The target was a PqqD family protein from Tistrella, or possibly one domain of it.

Target sequence: MGKRVVIPDDVLCQIIGETVVIFDVRSGEYLALDGVGARFWQLCQEDGDLNKAVAVLLQEYEVGEETLRADIAELVDELAAARVLTVTEA

Starting nanobody (VHH), numbered sequentially along the chain: EVQLVESGGGLVQPGGSLRLSCAASGYSLSRYTVGWYRQAPGKGREFVAAIDSGGSTDYADSVKGRFTISRDNSKNTVYLQMNSLRAEDTAVYYCAARHPFMSPFQYWGQGTQVTVSS

Nothing was measured in the lab; all structures and effects described here were computed.

The first mutant, R31N/F101T, removed a positive charge from the binder's CDR1 and an aromatic ring from CDR3. The starting design had no reliable placement on the target, so neither old residue had contacts to assign. The pair was predicted to be detrimental to binding. The mutant's placement was uncertain too, leaving no structural explanation, and the starting design remained the running best.

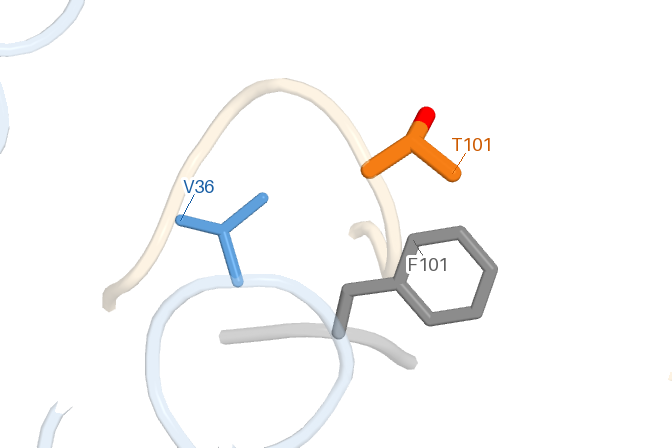
F101T near target Val36, with the old binder laid onto the new pose, the old side chain gray, the new one orange and target residues blue. Only one of the repeated predictions is pictured each time, with dashes for its possible hydrogen bonds; only those that persist from model to model count as bonds in the text.

P100L/F101N replaced a rigid proline and the same phenylalanine in CDR3, both without known partners. With these in place, the target was predicted to be engaged worse than by the running best. No dependable pose emerged, and the pair was dropped.

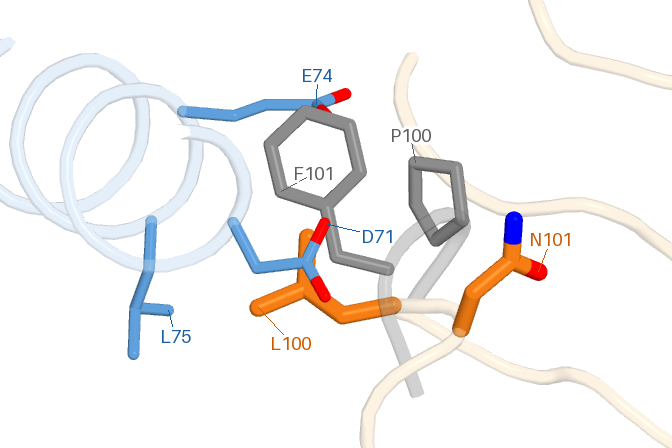
P100L/F101N near target Asp71, Glu74 and Leu75, with the old binder laid onto the new pose.

Y32N/S103A shrank a CDR1 tyrosine and took the hydroxyl off a CDR3 serine, neither of which could be placed against the target. This binder was expected to grip the target less well. Its position also stayed unresolved.

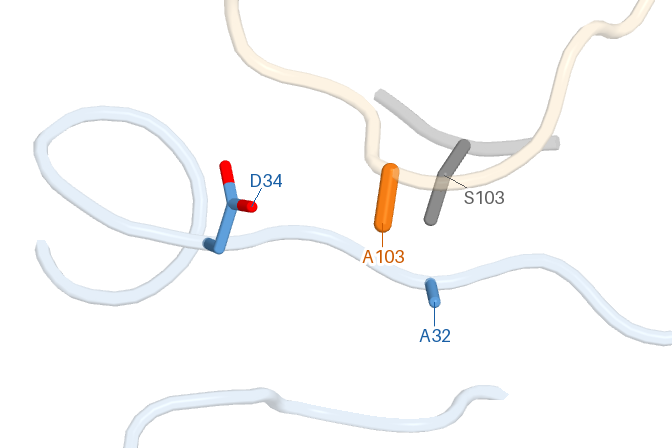
S103A with target Ala32 and Asp34.

R31S/Y32V turned two long CDR1 side chains, their contacts still undefined, into short ones. For this variant, the modelled interface bound worse. Again there was no trustworthy complex to interpret.

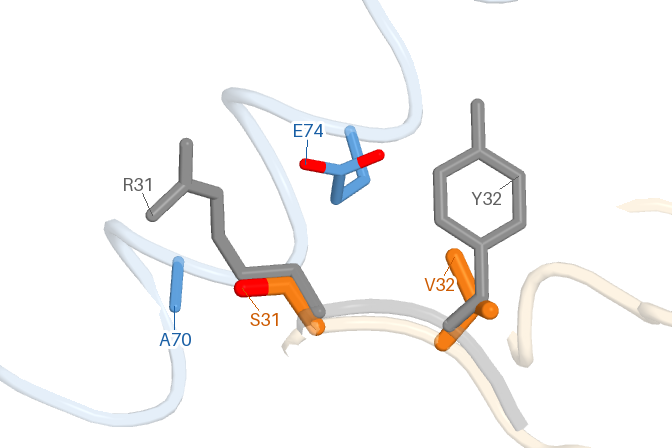
R31S/Y32V near target Ala70 and Glu74, with the old binder laid onto the new pose.

Y32V/S103A combined two mutations already tried, exchanging the unplaced binder Tyr32 and Ser103 for small hydrophobic residues. Introducing them lowered the predicted affinity. The pose remained doubtful, so neither could be singled out.

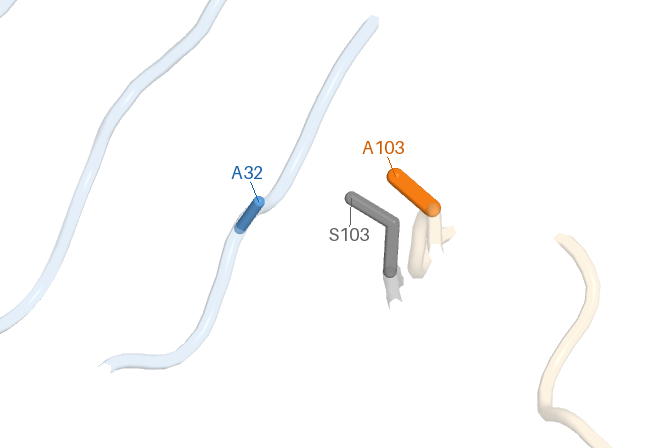
S103A beside target Ala32.

R31E/S103N reversed the charge at binder position 31 and put an amide at 103, where the old residues had no established contacts. Applied to this binder, it was predicted to be unfavorable. The model could not settle where the mutant sat.

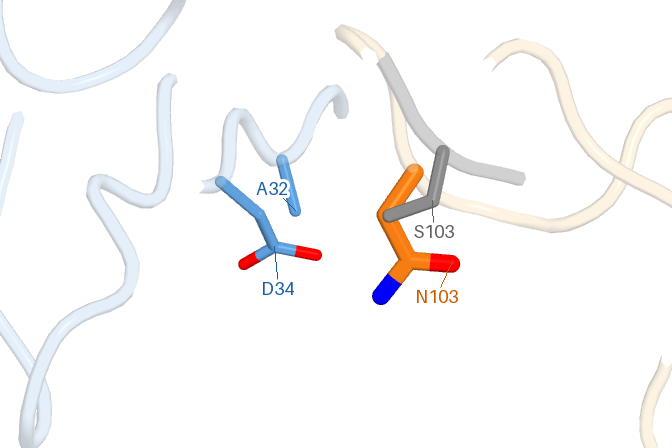
S103N with target Ala32 and Asp34.

R31Q/S103T changed the same two unanchored residues more gently, to a neutral amide and a branched alcohol. With it in place, predicted engagement was poorer than for the running best. No convincing pose appeared, and the starting sequence was retained.

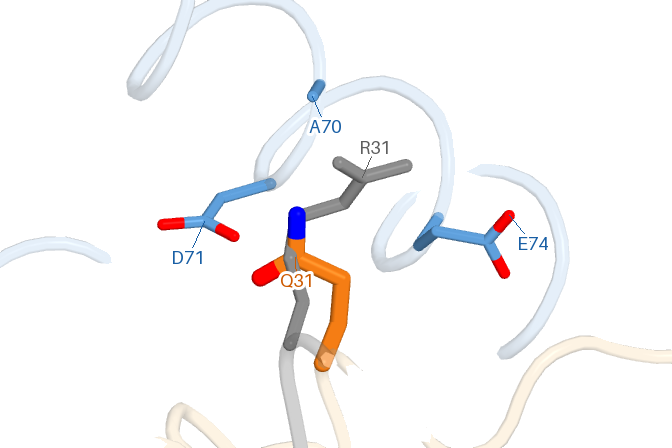
R31Q with target Ala70, Asp71 and Glu74.

Y32K replaced the binder's Tyr32, which had no identifiable partner, with a flexible, positively charged side chain. With this one mutation, the binder was predicted to grip the target far better, and it became the running best.

There was now a credible complex, in which Lys32 formed a salt bridge with target Glu74. That residue lies on a helix with Asp71 and Glu78, spaced so that the three acids line one face. A second positive charge next to binder Arg31 probably gave CDR1 a good match to this acidic stripe. Asparagine and valine, each tried at position 32 alongside another mutation, could not have made such a bridge.

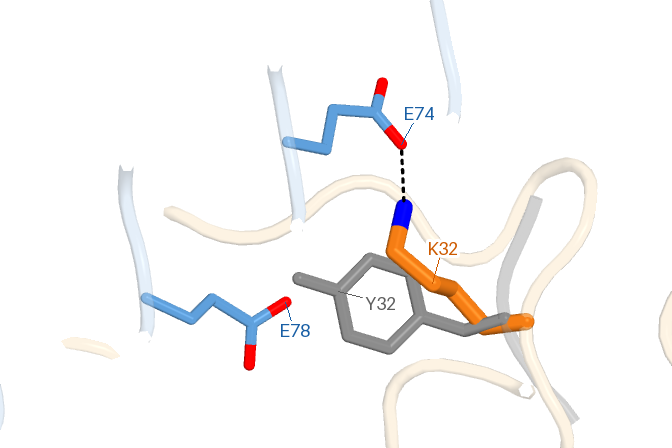
Y32K with target Glu74 and Glu78.

Y27L/P104G was built on that design. In CDR1, Tyr27 had hydrogen-bonded to target Glu78 and lain against it, while Pro104 in CDR3 only grazed target Tyr30. For this variant, the interface was predicted to bind worse, and it was set aside.

Neither Leu27 nor Gly104 kept a steady contact. Binder Lys32 gained a bridge to Glu78 and Phe101 reached target Leu68, but Arg31 lost its bridge to Glu74 and Met102 left target Leu31. Leucine cannot replace the tyrosine's hydrogen bond, and glycine may have loosened CDR3; either could have contributed.

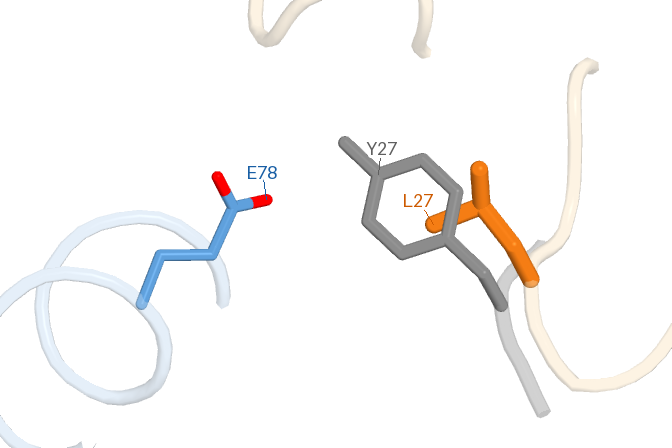
Y27L beside target Glu78.

Y27K/H99Y altered the same Glu78 partner together with His99 in CDR3. The histidine had hydrogen-bonded to the backbone of target Asp71 and nestled against Asp71, Glu74 and Leu75. Introducing the pair sharply lowered the predicted affinity.

The binder no longer had a reliable pose, and the running best stood. Tyrosine may have been too large for the histidine's place against the helix, although the two mutations could not be separated. Adding a positive charge near the acidic stripe was evidently no guarantee of improvement.

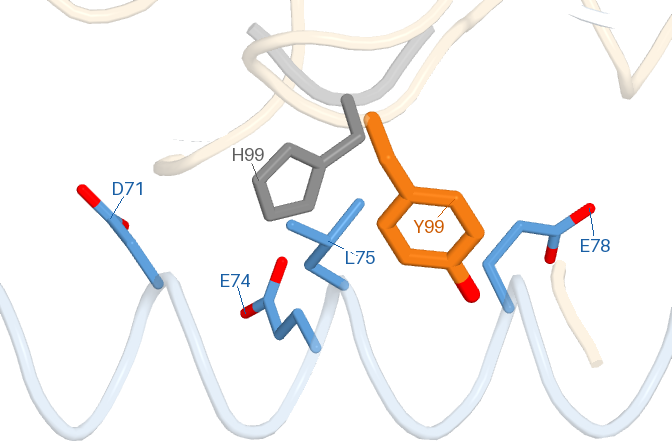
H99Y with target Asp71, Glu74, Leu75 and Glu78.

F101Y/Y107F added a hydroxyl to one CDR3 ring and removed one from another. Binder Phe101 had made a main-chain hydrogen bond with target Asp34 and packed against Val36, Gly37, Asp71, Ile72 and Leu75, whereas Tyr107 merely brushed Glu78. The pair was predicted to be beneficial for binding and was carried forward.

Tyr101 kept the main-chain bond and that packing, apart from Ile72, and added a hydrogen bond to Asp71. Phe107 stayed peripheral. Tyrosine plausibly suited this site between two helices because its ring could cover the hydrophobic residues while its hydroxyl reached an acid. Without the single mutants, the gain belonged to the pair.

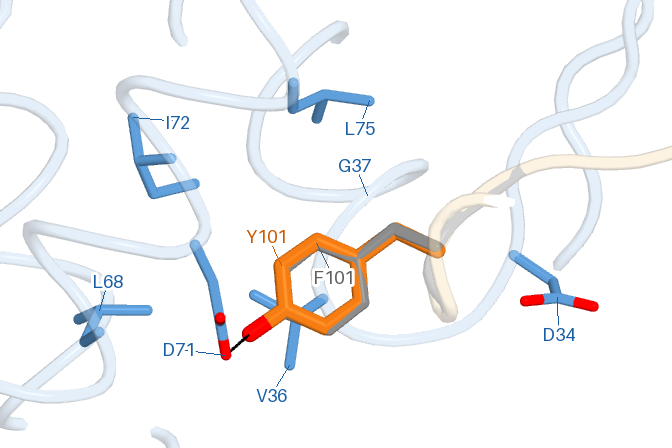
F101Y among target Asp34, Val36, Gly37, Leu68, Asp71, Ile72 and Leu75.

R31K/P104Y came next. Binder Arg31 had formed salt bridges with both Asp71 and Glu74 of the target, and Pro104 still made only a glancing contact with Tyr30. With these mutations in place, the target was predicted to be engaged worse than by the running best.

Tyr104 hydrogen-bonded to the backbone of target Tyr30 and packed along Tyr30, Leu31 and Ala32. Binder His99 picked up Glu78 and Ser103 packed against Ala32, while Met102 lost Glu78. Lys31, despite keeping the charge, held no steady contact. Arginine's longer reach and broad guanidinium group probably let it span two acids where lysine could not, and that loss may have outweighed the extra packing. Neither mutation was kept.

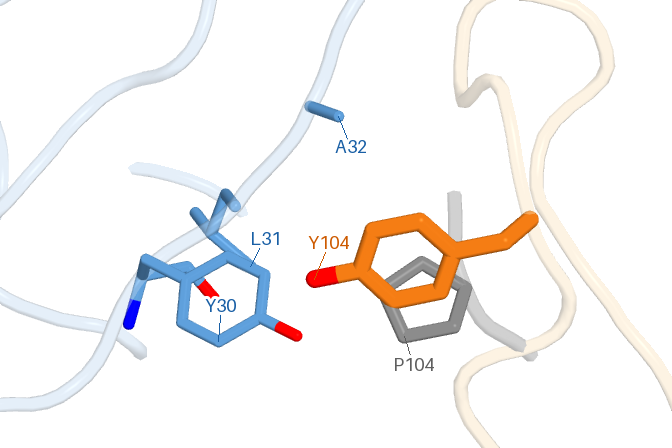
P104Y with target Tyr30, Leu31 and Ala32.

S103V/P104E changed the stretch of CDR3 running beside a target strand. Ser103 had shared a backbone hydrogen bond with target Ala32, and Pro104 had lightly touched Tyr30. This binder was expected to grip the target better, and it became the running best.

Val103 preserved the backbone bond and added packing against target Ala32, Leu33 and Asp34. Glu104 hydrogen-bonded to Tyr30 and rested against it. Valine favors an extended backbone and offers a compact hydrophobic surface, so it likely suited pairing with a strand. Meanwhile, binder Met102 lost target Leu31 and Leu33, and Tyr101 lost its hydrogen bond to Asp71, suggesting that this bond was dispensable.

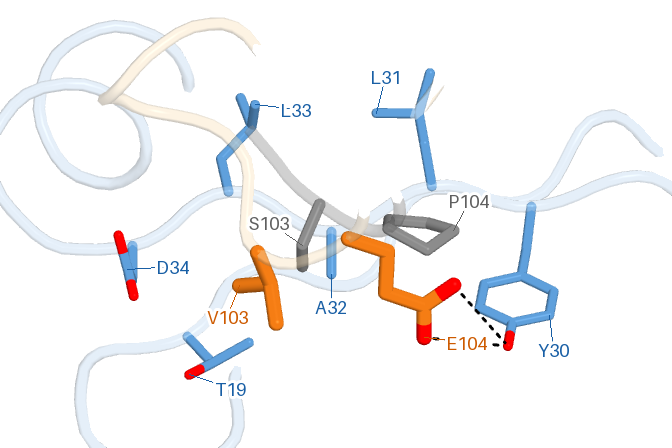
S103V/P104E with target Thr19, Tyr30, Leu31, Ala32, Leu33 and Asp34.

R31Y/M102R removed the arginine bridging target Asp71 and Glu74 and put one in place of binder Met102, which had packed against Leu75 and Glu78. For this variant, the modelled interface bound far worse, and the pair was rejected.

No reliable pose survived. Tyrosine could not supply the salt bridges, and arginine at 102 might have forced a charge against hydrophobic Leu75, even with Glu78 nearby. Both explanations remained conjecture.

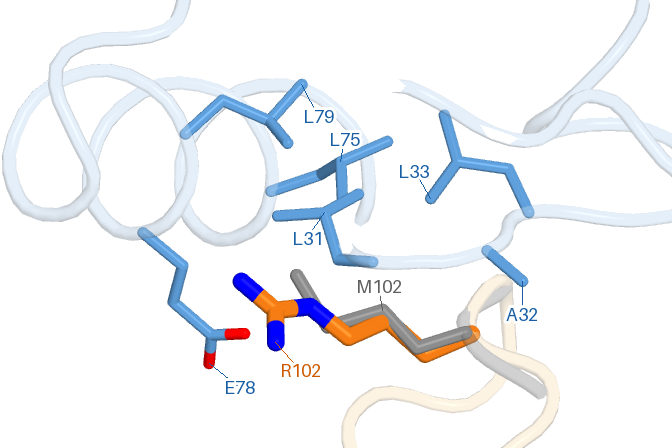
M102R with target Leu31, Ala32, Leu33, Leu75, Glu78 and Leu79.

H99F/F107W enlarged two CDR3 rings. His99 had held its hydrogen bond to the target's Asp71 backbone and its packing against Asp71, Glu74 and Leu75, while Phe107 just skimmed Glu78. Introducing the pair greatly reduced the predicted affinity.

Phe99 lay against Glu74 and Glu78 without the hydrogen bond, and Trp107 found no lasting partner. Binder Pro100 now touched Asp71 and Glu74, but Tyr27 lost Glu78, and Arg31 only leaned on Glu74 instead of forming a salt bridge. Both mutants with a larger ring at 99 had fared much worse, suggesting that histidine's size and polar nitrogens suited the site, though each carried a second mutation. The running best was unchanged.

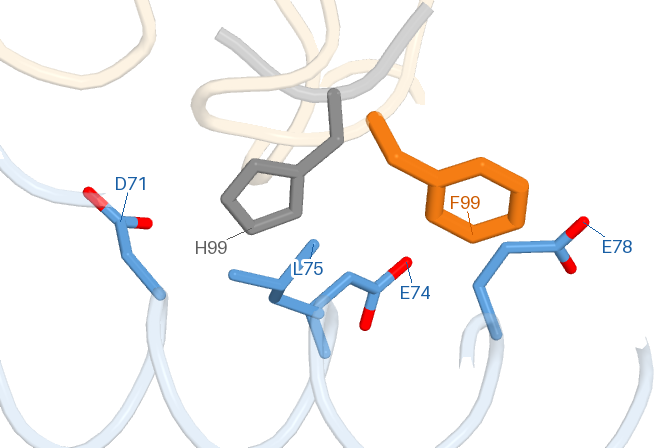
H99F with target Asp71, Glu74, Leu75 and Glu78.

E104S, on its own, shortened the binder glutamate that had hydrogen-bonded to and packed against target Tyr30. It was predicted to be detrimental to binding and was not kept.

Ser104 made only a faint contact with target Ala32. This comparison isolated a benefit of glutamate over serine, most likely because the shorter side chain could not reach Tyr30.

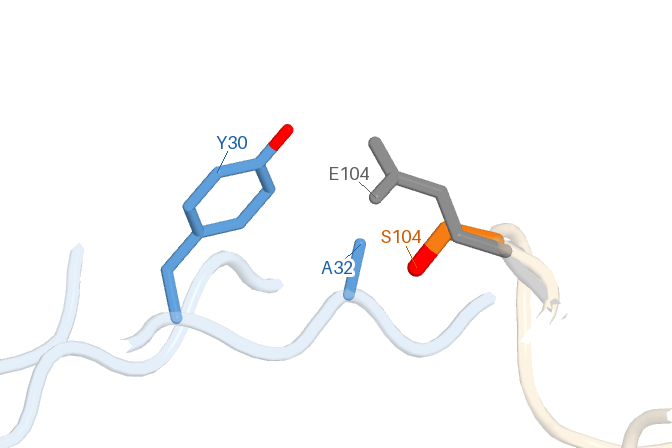
E104S with target Tyr30 and Ala32.

R31L/V103L put leucine in both loops. Arg31 had bridged target Asp71 and Glu74, and Val103 had paired with the Ala32 backbone while packing against Ala32, Leu33 and Asp34. With both leucines in place, predicted engagement fell far below that of the running best.

Leu31 of the binder scarcely reached target Ala70 and Asp71. Leu103 retained the backbone bond but packed only against Ala32. New hydrogen bonds from His99 to the Leu75 backbone and from Tyr101 to Asp71 did not compensate, and Met102 lost Glu78. The missing salt bridges and a poorer fit along the strand probably both mattered.

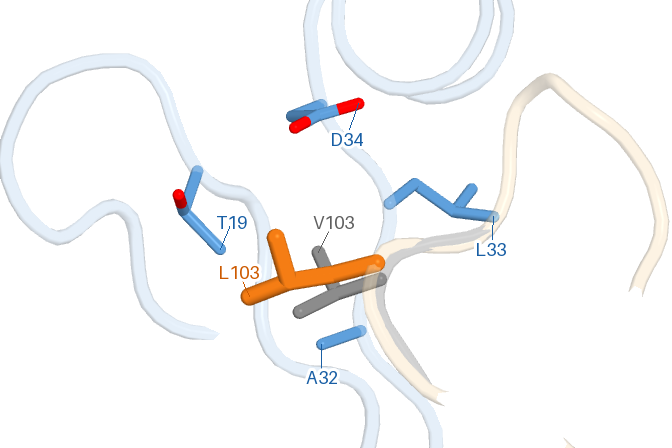
V103L with target Thr19, Ala32, Leu33 and Asp34.

The best design overall therefore carried Y32K, F101Y, S103V, P104E and Y107F. It was predicted to bind far better than the start, with a confidently modelled interface.

Final sequence: EVQLVESGGGLVQPGGSLRLSCAASGYSLSRKTVGWYRQAPGKGREFVAAIDSGGSTDYADSVKGRFTISRDNSKNTVYLQMNSLRAEDTAVYYCAARHPYMVEFQFWGQGTQVTVSS

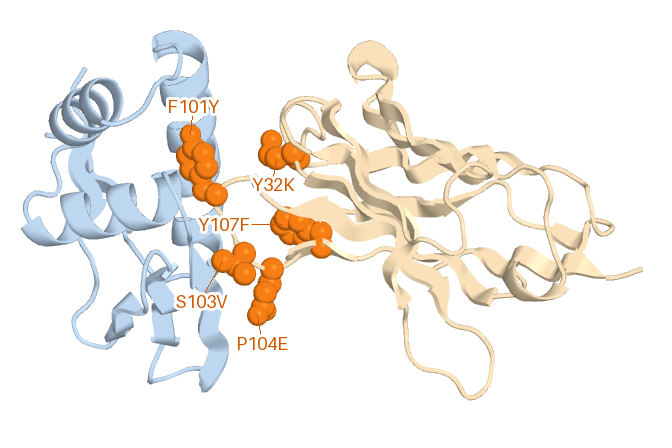
The whole final complex, with the target pale blue, the binder pale orange and side chains that differ from the start as orange spheres.

For this target, the predictions favored positive charge in CDR1 facing the acidic helix. Lys32, paired with target Glu74, had the clearest support. Arg31 bridged Asp71 and Glu74, and Tyr27 hydrogen-bonded to Glu78. In CDR3, they favored a compact, polar His99 against that helix, an aromatic ring at 101 over Val36, Gly37, Ile72 and Leu75, and a hydrophobic Met102 against Leu75. The backbone at 101 and 103 paired with target Asp34 and Ala32, with a small branched valine at 103 and a glutamate at 104 long enough to bond to Tyr30. Position 107 offered little direct contact.

The predictions argued against shortening Glu104 to serine. Less certainly, since these came only in pairs, they disfavored replacing Arg31 even with lysine, giving up Tyr27, enlarging the ring at 99, putting arginine at 102, or using leucine at 103.